The target is a MOSC domain-containing protein from an Acidobacteriota bacterium.

Target sequence: MLIEVGHVEAIFRYPVKSMSGERLEAANLGWYGLEGDRRLAFRRLDNRSGMPWLTASKLPDLLLFAPQDGAPGEVPSQIRTPDGEDMPVFGEDLAAEIGRRYGAPVQMMQLNHGIFDEASISVIASDTVREIGRLAGLSLDVRRFRPNILVRLQRPVPFHEDEWVVGVLSFGEGDDAPLLPSLCATSAARW

Starting minibinder sequence: MREYRLKGYTVEVDDRFRVRDVRADDDGDDLDFNPRRRPDGRTLVVKVPDPRRGRDVELEVRDD

A model of the two together, with the target as the first chain:
């Protein structure tokens, strides 16, 4: 038996490793998490070891690049640079721009996720974000936490989602067929 | 979904002519890839780094 705890307030997807996220009105859930989430990364071509991913720790400017408009379930076709220029996601121009900033050549890769992986879906409550900001004396953008789902709780108790660790959290219709589950911004959250 | 066998790899392409998966034929491993469409709109060039086999390959898929 599931109990309604709140509603989905926002849905975020982070298509490219270390780049900024995008807000969605709806998203499909699958075995890999949100469709299109974390499916792309730059590999560093100067690294031959097989551990090659470019991250914000190596190039903090990645956080300023913004994937643009993907249809639900699709990877984005364009990335907006910090200078406001849109570049094709798999194109040589974007790879050259990132490579220039990093100092070595890079290549955008579409990552394949095994069908056995249970995808991570990160969930945070809006009250938790506000409480962390209050304790830190800052107004925090929720995307700093890189959540996939922001939930507004019926009972606004900060950190309430910590109590969900041992249970099942479902959204919308809950037990819809796994092939076509969808999630929208007003979907009910039930535990 | 259509499959193309090229150079010991299988490339899966969806109805919109986009690469969805690349697998090595010998062990079934799914591989990461960089897909690009040539200007003719009918050819995909798929670069596939394959460190387990010590090679990088380039696969060409034509929409016939």
């Amino acid at each position: 038996m599931l109990i309604e705890v709140g509603h989905v307030e926002a849905i975020f997807r982070y298509p490219v490793k270390s780049m900024s996220g995008e807000r969605l009105e709806a998203a499909n859930l699958g075995w890999y998490g949100l469709e299109g989430d974390r499916r792309l990364a730059f590999r560093r071509l100067d690294n031959r070891s097989g551990m090659p991913w470019l991250t914000a720790s190596k190039l903090p400017d990645l956080l300023l690049f913004a994937p643009q408009d993907g249809a639900p379930g699709e990877v984005p076709s364009q990335i907006r640079t910090p200078d406001g220029e849109d570049m094709p996601v798999f194109g040589e121009d974007l790879a050259a721009e990132i490579g220039r900033r990093y100092g070595a050549p890079v290549q955008m890769m579409q990552l394949n996720h095994g069908i056995f992986d249970e995808a991570s879906i990160s969930v945070i409550a809006s009250d938790t974000v506000r409480e962390i900001g209050r304790l830190a004396g800052l107004s925090l953008d929720v995307r700093r936490f890189r959540p996939n789902i922001l939930v507004r709780l019926q009972r606004p108790v900060p950190f309430h989602e910590d109590e969900w660790v041992v249970g099942v959290l479902s959204f919308g219709e809950g037990d819809d067929a796994p092939l076509l589950p969808s999630l929208c911004a007003t979907s009910a959250a039930r535990w | 979904m259509r499959e193309y066998r090229l150079k010991g790899y299988t490339v899966e392409v969806d109805d919109r002519f986009r690469v969805r998966d690349v697998r090595a034929d010998d062990d079934g491993d799914d591989l990461d890839f960089n897909p690009r469409r040539r200007p003719d709109g009918r050819t995909l060039v798929v670069k596939v780094p394959d460190p387990r086999r010590g090679r990088d390959v380039e696969l060409e898929v034509r929409d016939d």

All structures here are computer models, and the effects on binding are predicted from their interfaces, not measured.

The first mutant carries p.Pro35Ile, replacing a proline in the binder's fourth strand that rests against the target's Phe90. It is predicted to impair binding. No reliable pose emerges, but proline's compact, rigid ring may suit this spot better than a branched chain. The starting design remains the reference.

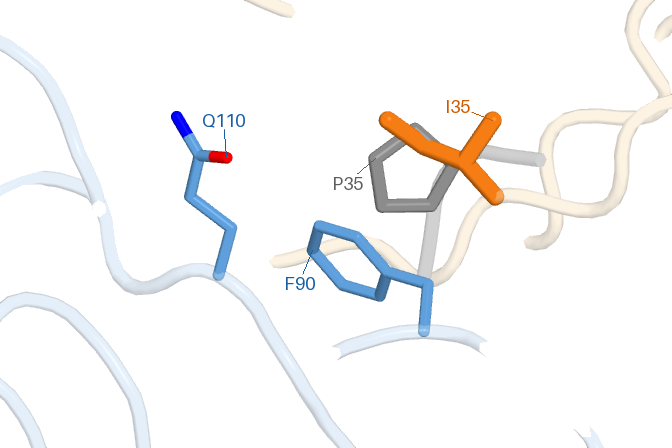
The binder's p.Pro35Ile near target Phe90 and Gln110, with the old side chain gray, the new one orange and target residues blue. In every panel, a dashed line is a polar contact in that particular model; the discussion ignores those that don't recur across predictions.

On the same strand, p.Asp32Asn is paired with p.Phe33Met. Asp32 touches the target's Leu111 and hydrogen bonds to its Asn112 backbone, while Phe33 lies against target Gln110 and pairs with it backbone to backbone. The combination is predicted to be severely damaging. The binder cannot be placed with confidence, and neither mutation can be singled out.

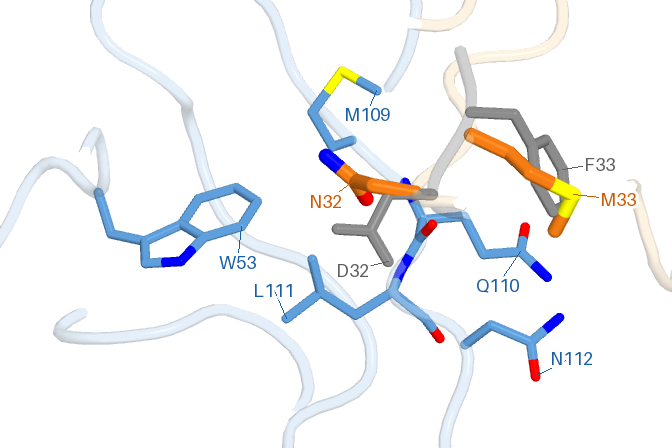
p.Asp32Asn and p.Phe33Met, overlaid on the earlier pose, with target Trp53 and Met109 through Asn112.

Next, p.Asn34Ala shortens a side chain that touches the target's Gln107 and hydrogen bonds to its Met108 backbone. This is predicted to be tolerated. Alanine contacts target Gln107 and Met109, perhaps offsetting the missing bond, and the salt bridge from binder Arg36 to target Glu92 disappears. The reference keeps Asn34.

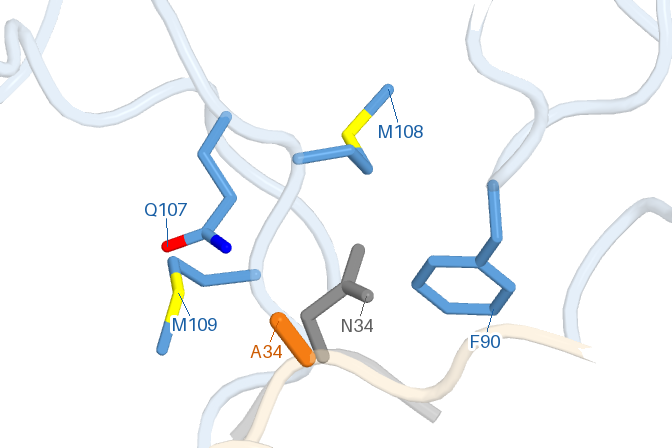
p.Asn34Ala with target Phe90, Gln107, Met108 and Met109.

The mutations p.Phe33Leu and p.Arg36Glu replace the ring beside target Gln110 and the arginine that touches target Phe90 and pairs with Glu92. Together they are predicted to diminish binding sharply. No dependable pose is found, so losing the ring and placing a negative charge near Glu92 are both possible causes.

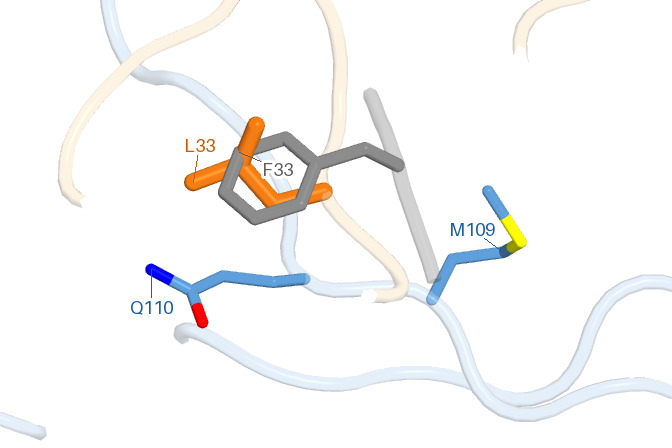
p.Phe33Leu, superimposed on the earlier pose, with target Met109 and Gln110.

Another mutant combines p.Lys47Thr with p.Pro49Ala. Lys47, in the fifth strand, grazes the target's Gln107 and Met109, and Pro49, in a loop, sits against its Arg43 and Met109. The pair is predicted to improve binding and becomes the reference. Both new residues touch this patch only lightly, and binder Arg36 loses its salt bridge. The contacts offer no clear explanation, though removing a positive charge near Arg43 could help.

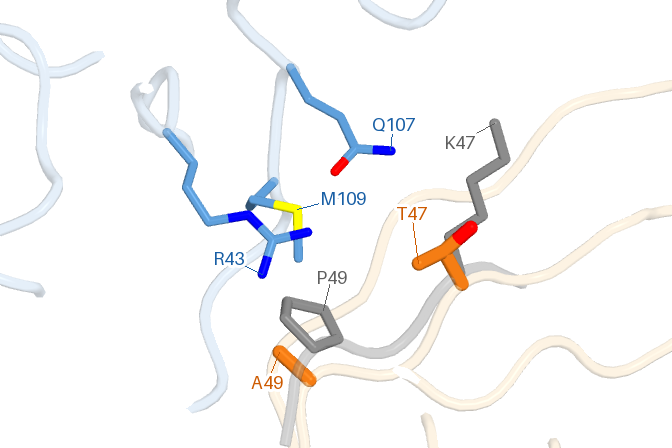
p.Pro49Ala and p.Lys47Thr with target Arg43, Gln107 and Met109.

In the third strand, p.Arg20Val replaces an arginine that brushes the target's Gly73, Glu74 and Gln110. Binding is predicted to stay about the same, and the mutation is dropped. Val20 hydrogen bonds to Gln110 through its backbone, suggesting that the long, charged side chain contributes little here.

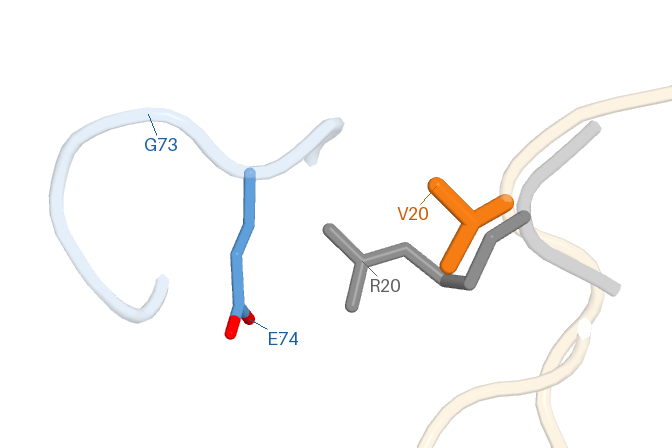
p.Arg20Val with target Gly73 and Glu74.

With p.Pro35Trp, the proline against target Phe90 becomes the largest aromatic residue. This is predicted to be highly damaging, even though tryptophan still contacts Phe90 and binder Arg36 regains its salt bridge. As with isoleucine, added bulk or lost backbone rigidity may be responsible.

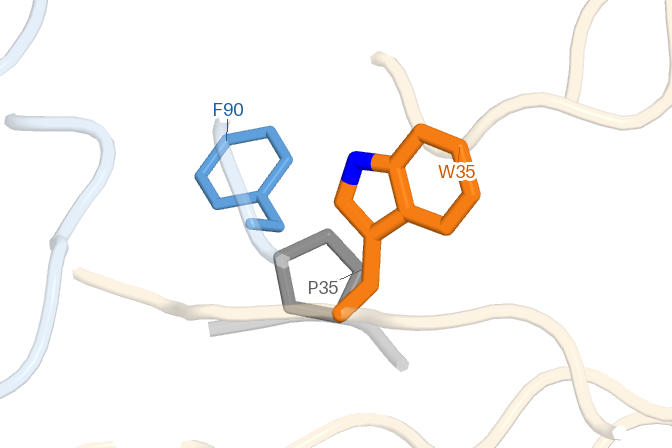
p.Pro35Trp with target Phe90.

The loop mutation p.Asp56Ser removes a carboxylate that forms a salt bridge with the target's Arg43. It is predicted to be tolerated, but is not carried forward. Serine hydrogen bonds to the same arginine, and binder Asn34 gains a bond to the target's Phe90 backbone, so a full charge seems optional.

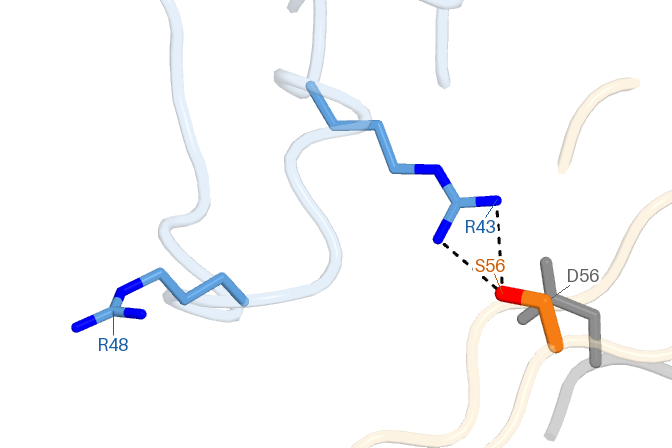
p.Asp56Ser with target Arg43 and Arg48.

Now p.Asp32Asn returns with p.Phe33His, altering the residues that meet the target's Gln110, Leu111 and Asn112. The predicted effect is neutral, and the reference stands. Asn32 touches target Trp53 and Leu111, while His33 preserves the backbone pairing and packing with Gln110 and adds a hydrogen bond to it. Histidine may substitute because it too is a flat ring. This casts suspicion on methionine in the earlier pair, although the reference has since changed.

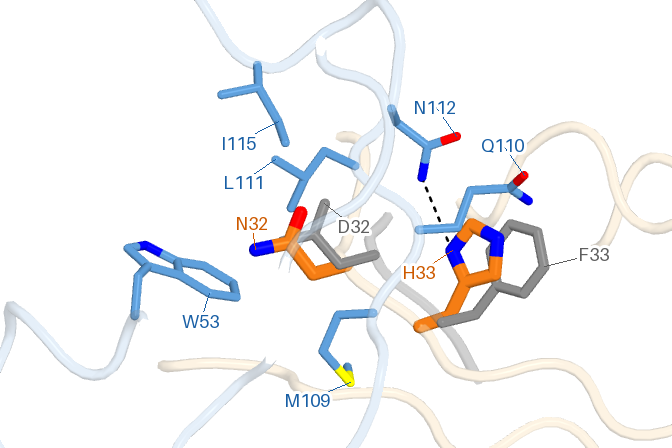
p.Asp32Asn and p.Phe33His with target Trp53, Met109 through Asn112, and Ile115.

Combining p.Phe33Met with p.Asp56Asn changes the binder's partners for target Gln110 and Arg43. The mutant is predicted to impair binding greatly. Met33 retains the Gln110 contacts, whereas Asn56 hardly reaches Arg43. Since serine is acceptable at 56, the missing ring is a plausible cause, but the weakened Arg43 contact may also matter.

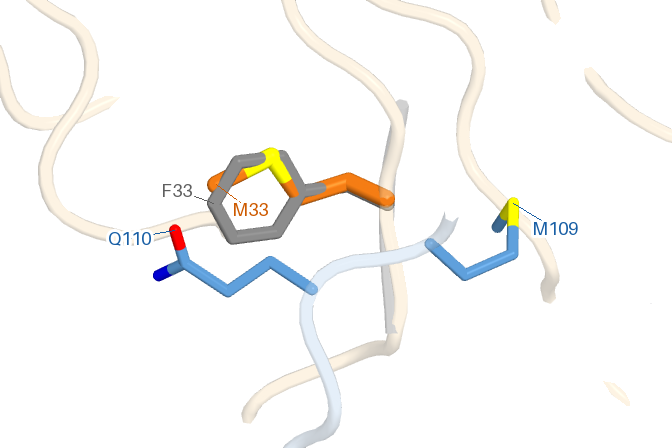
p.Phe33Met with target Met109 and Gln110.

The next pair is p.Arg20Ile and p.Pro35Asp, at the arginine skimming target Gly73, Glu74 and Gln110 and the proline on target Phe90. These are predicted to be strongly damaging. Ile20 makes only glancing contacts and Asp35 scarcely meets Phe90, despite new hydrogen bonds elsewhere to target Asn112 and His113. Valine's neutrality at 20 points toward Asp35, whose charge is a poor match for an aromatic face.

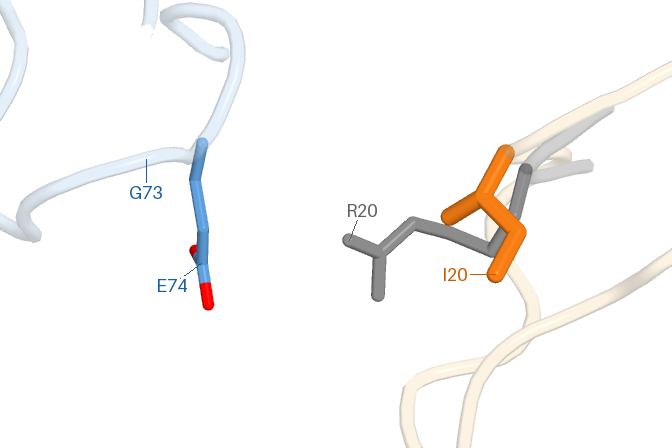
p.Arg20Ile with target Gly73 and Glu74.

On its own, p.Asp32Ala trims the aspartate that touches target Leu111 and bonds to the Asn112 backbone. It is predicted to boost binding and joins the reference. Ala32 nestles against target Met109, and the backbones of binder Asp29 and Leu31 now hydrogen bond to Asn112. A small nonpolar group probably suits these hydrophobic neighbors and lets the chains settle together.

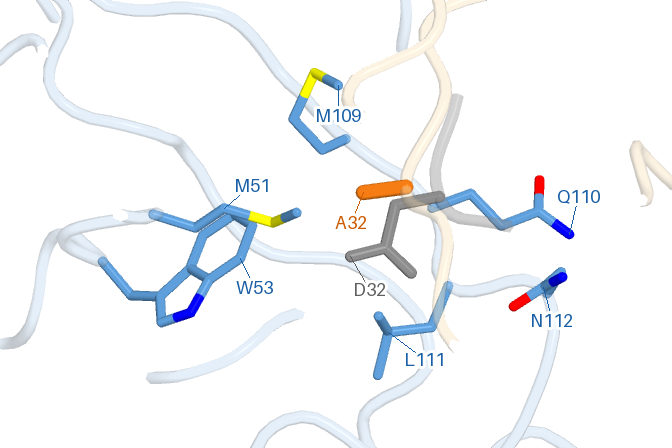
p.Asp32Ala with target Met51, Trp53 and Met109 through Asn112.

Both p.Arg23Ser and p.Leu31Asn lie near the target's Asn112, which Arg23 grazes and Leu31 engages through its backbone. The pair is predicted to be tolerated and is not kept. The new residues make only faint contact, and the bonds from binder positions 29 and 31 vanish. A new salt bridge from binder Arg20 to target Glu74 may compensate.

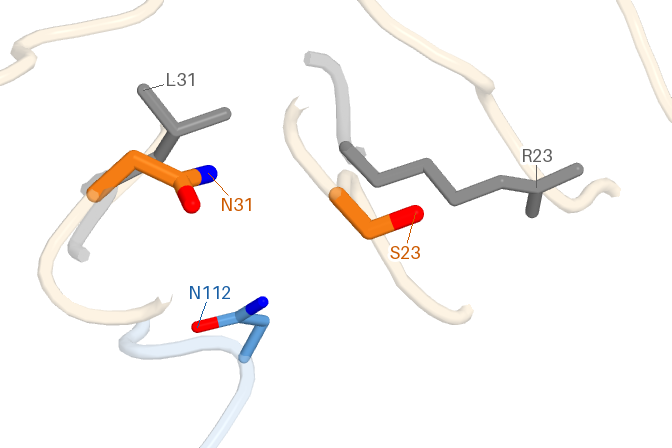
p.Leu31Asn and p.Arg23Ser with target Asn112.

With p.Phe33Leu and p.Pro35Val, the residues against target Gln110 and Phe90 both become branched aliphatics. Predicted binding is greatly diminished. The pose shifts, Leu33 loses the backbone pairing, and Val35 has no lasting target contact. The original rings may help position this strand, though their contributions cannot be separated here.

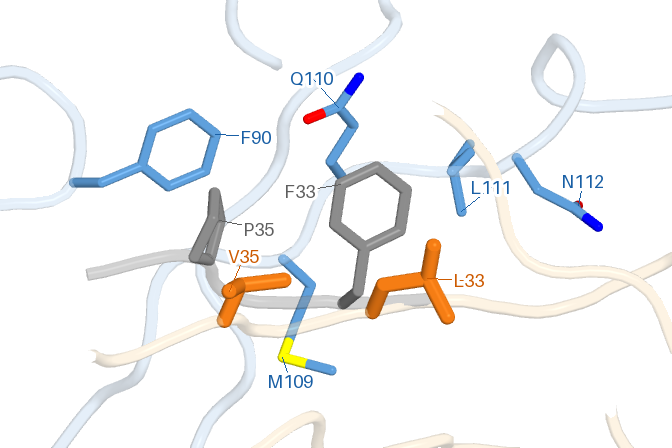
p.Phe33Leu and p.Pro35Val with target Phe90 and Met109 through Asn112.

Another mutant joins p.Ala32Val to p.Phe33Leu, where alanine touches target Met109 and phenylalanine lies along Gln110. It is predicted to impair binding severely. Yet Val32 reaches widely, including to target Met51, Trp53 and Phe116, and Leu33 keeps the backbone pairing while packing against target Asn112. Extra contacts need not mean a better fit: valine may crowd the site, or losing the ring may dominate.

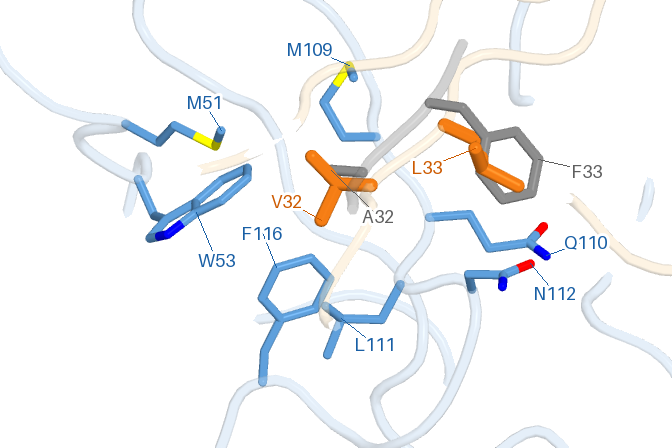
p.Ala32Val and p.Phe33Leu with target Met51, Trp53, Met109 through Asn112, and Phe116.

The mutations p.Thr47Asn and p.Ala49Ile revisit residues in light contact with the patch around target Arg43 and Met109. They are predicted to be damaging, so the reference is unchanged. Asn47 hydrogen bonds to target Gln107, and Ile49 presses against Arg43 and Met109. Proline also packed there in a less favorable design, hinting that a small residue suits position 49, although it never varies alone.

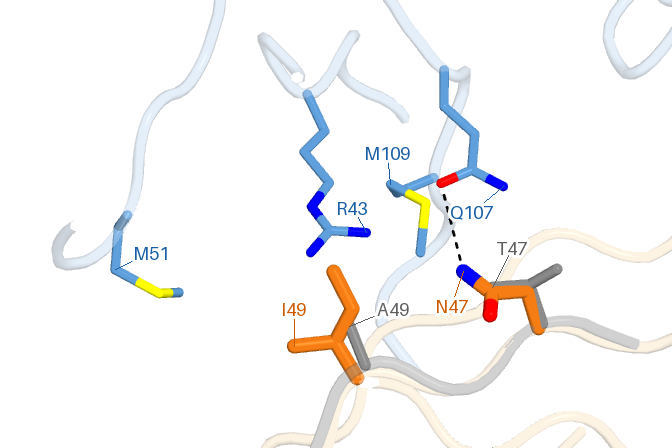
p.Ala49Ile and p.Thr47Asn with target Arg43, Met51, Gln107 and Met109.

In the sixth strand, p.Arg62Glu reverses the charge of a residue with no persistent target contact. This is predicted to be advantageous, and the mutant becomes the reference. Glu62 also stays clear of the target, while hydrogen bonding to target Asn112 passes from binder Asp29 and Leu31 to Arg20 and Asp21. The effect is presumably indirect, perhaps through overall charge or the binder's fold.

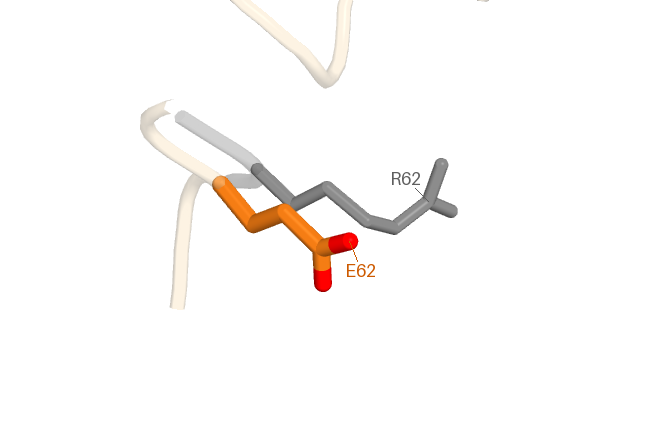
p.Arg62Glu, with no target residue near enough to be drawn.

The best design therefore carries p.Asp32Ala, p.Lys47Thr, p.Pro49Ala and p.Arg62Glu. It has a confidently modelled interface and is predicted to bind far better than the starting design.

Final sequence: MREYRLKGYTVEVDDRFRVRDVRADDDGDDLAFNPRRRPDGRTLVVTVADPRRGRDVELEVEDD

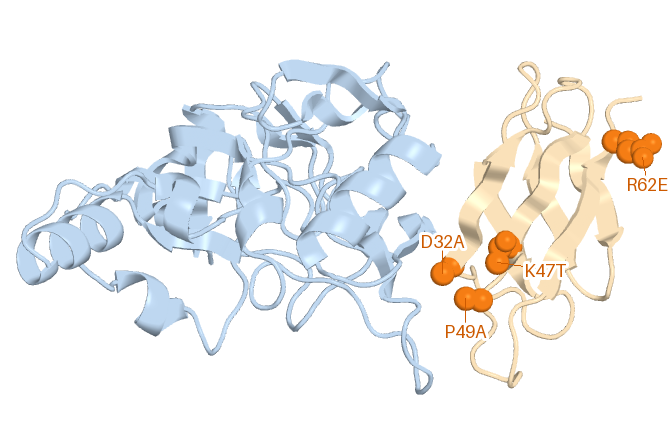
The final complex, with the target pale blue, the binder pale orange and the mutated side chains as orange spheres.

For this target, the predictions favor an interface centered on binder positions 32 to 35, laid along the target's Gln107 to Leu111 and reaching its Phe90. They favor small, nonpolar alanine at 32, a flat ring at 33 with its backbone paired to Gln110, and proline at 35 against Phe90. Position 34 accepts asparagine or alanine.

Around this core, they favor threonine at 47 together with alanine at 49, aspartate or serine at 56 facing target Arg43, and glutamate at 62, away from the interface. Binder Arg18 pairs with target Glu74 and Asp21 bonds to target Asn112, though neither is tested by mutation. The predictions argue against replacing Pro35 and, with less certainty because these mutations always come in pairs, against leucine or methionine at 33 and branched side chains at 32 or 49.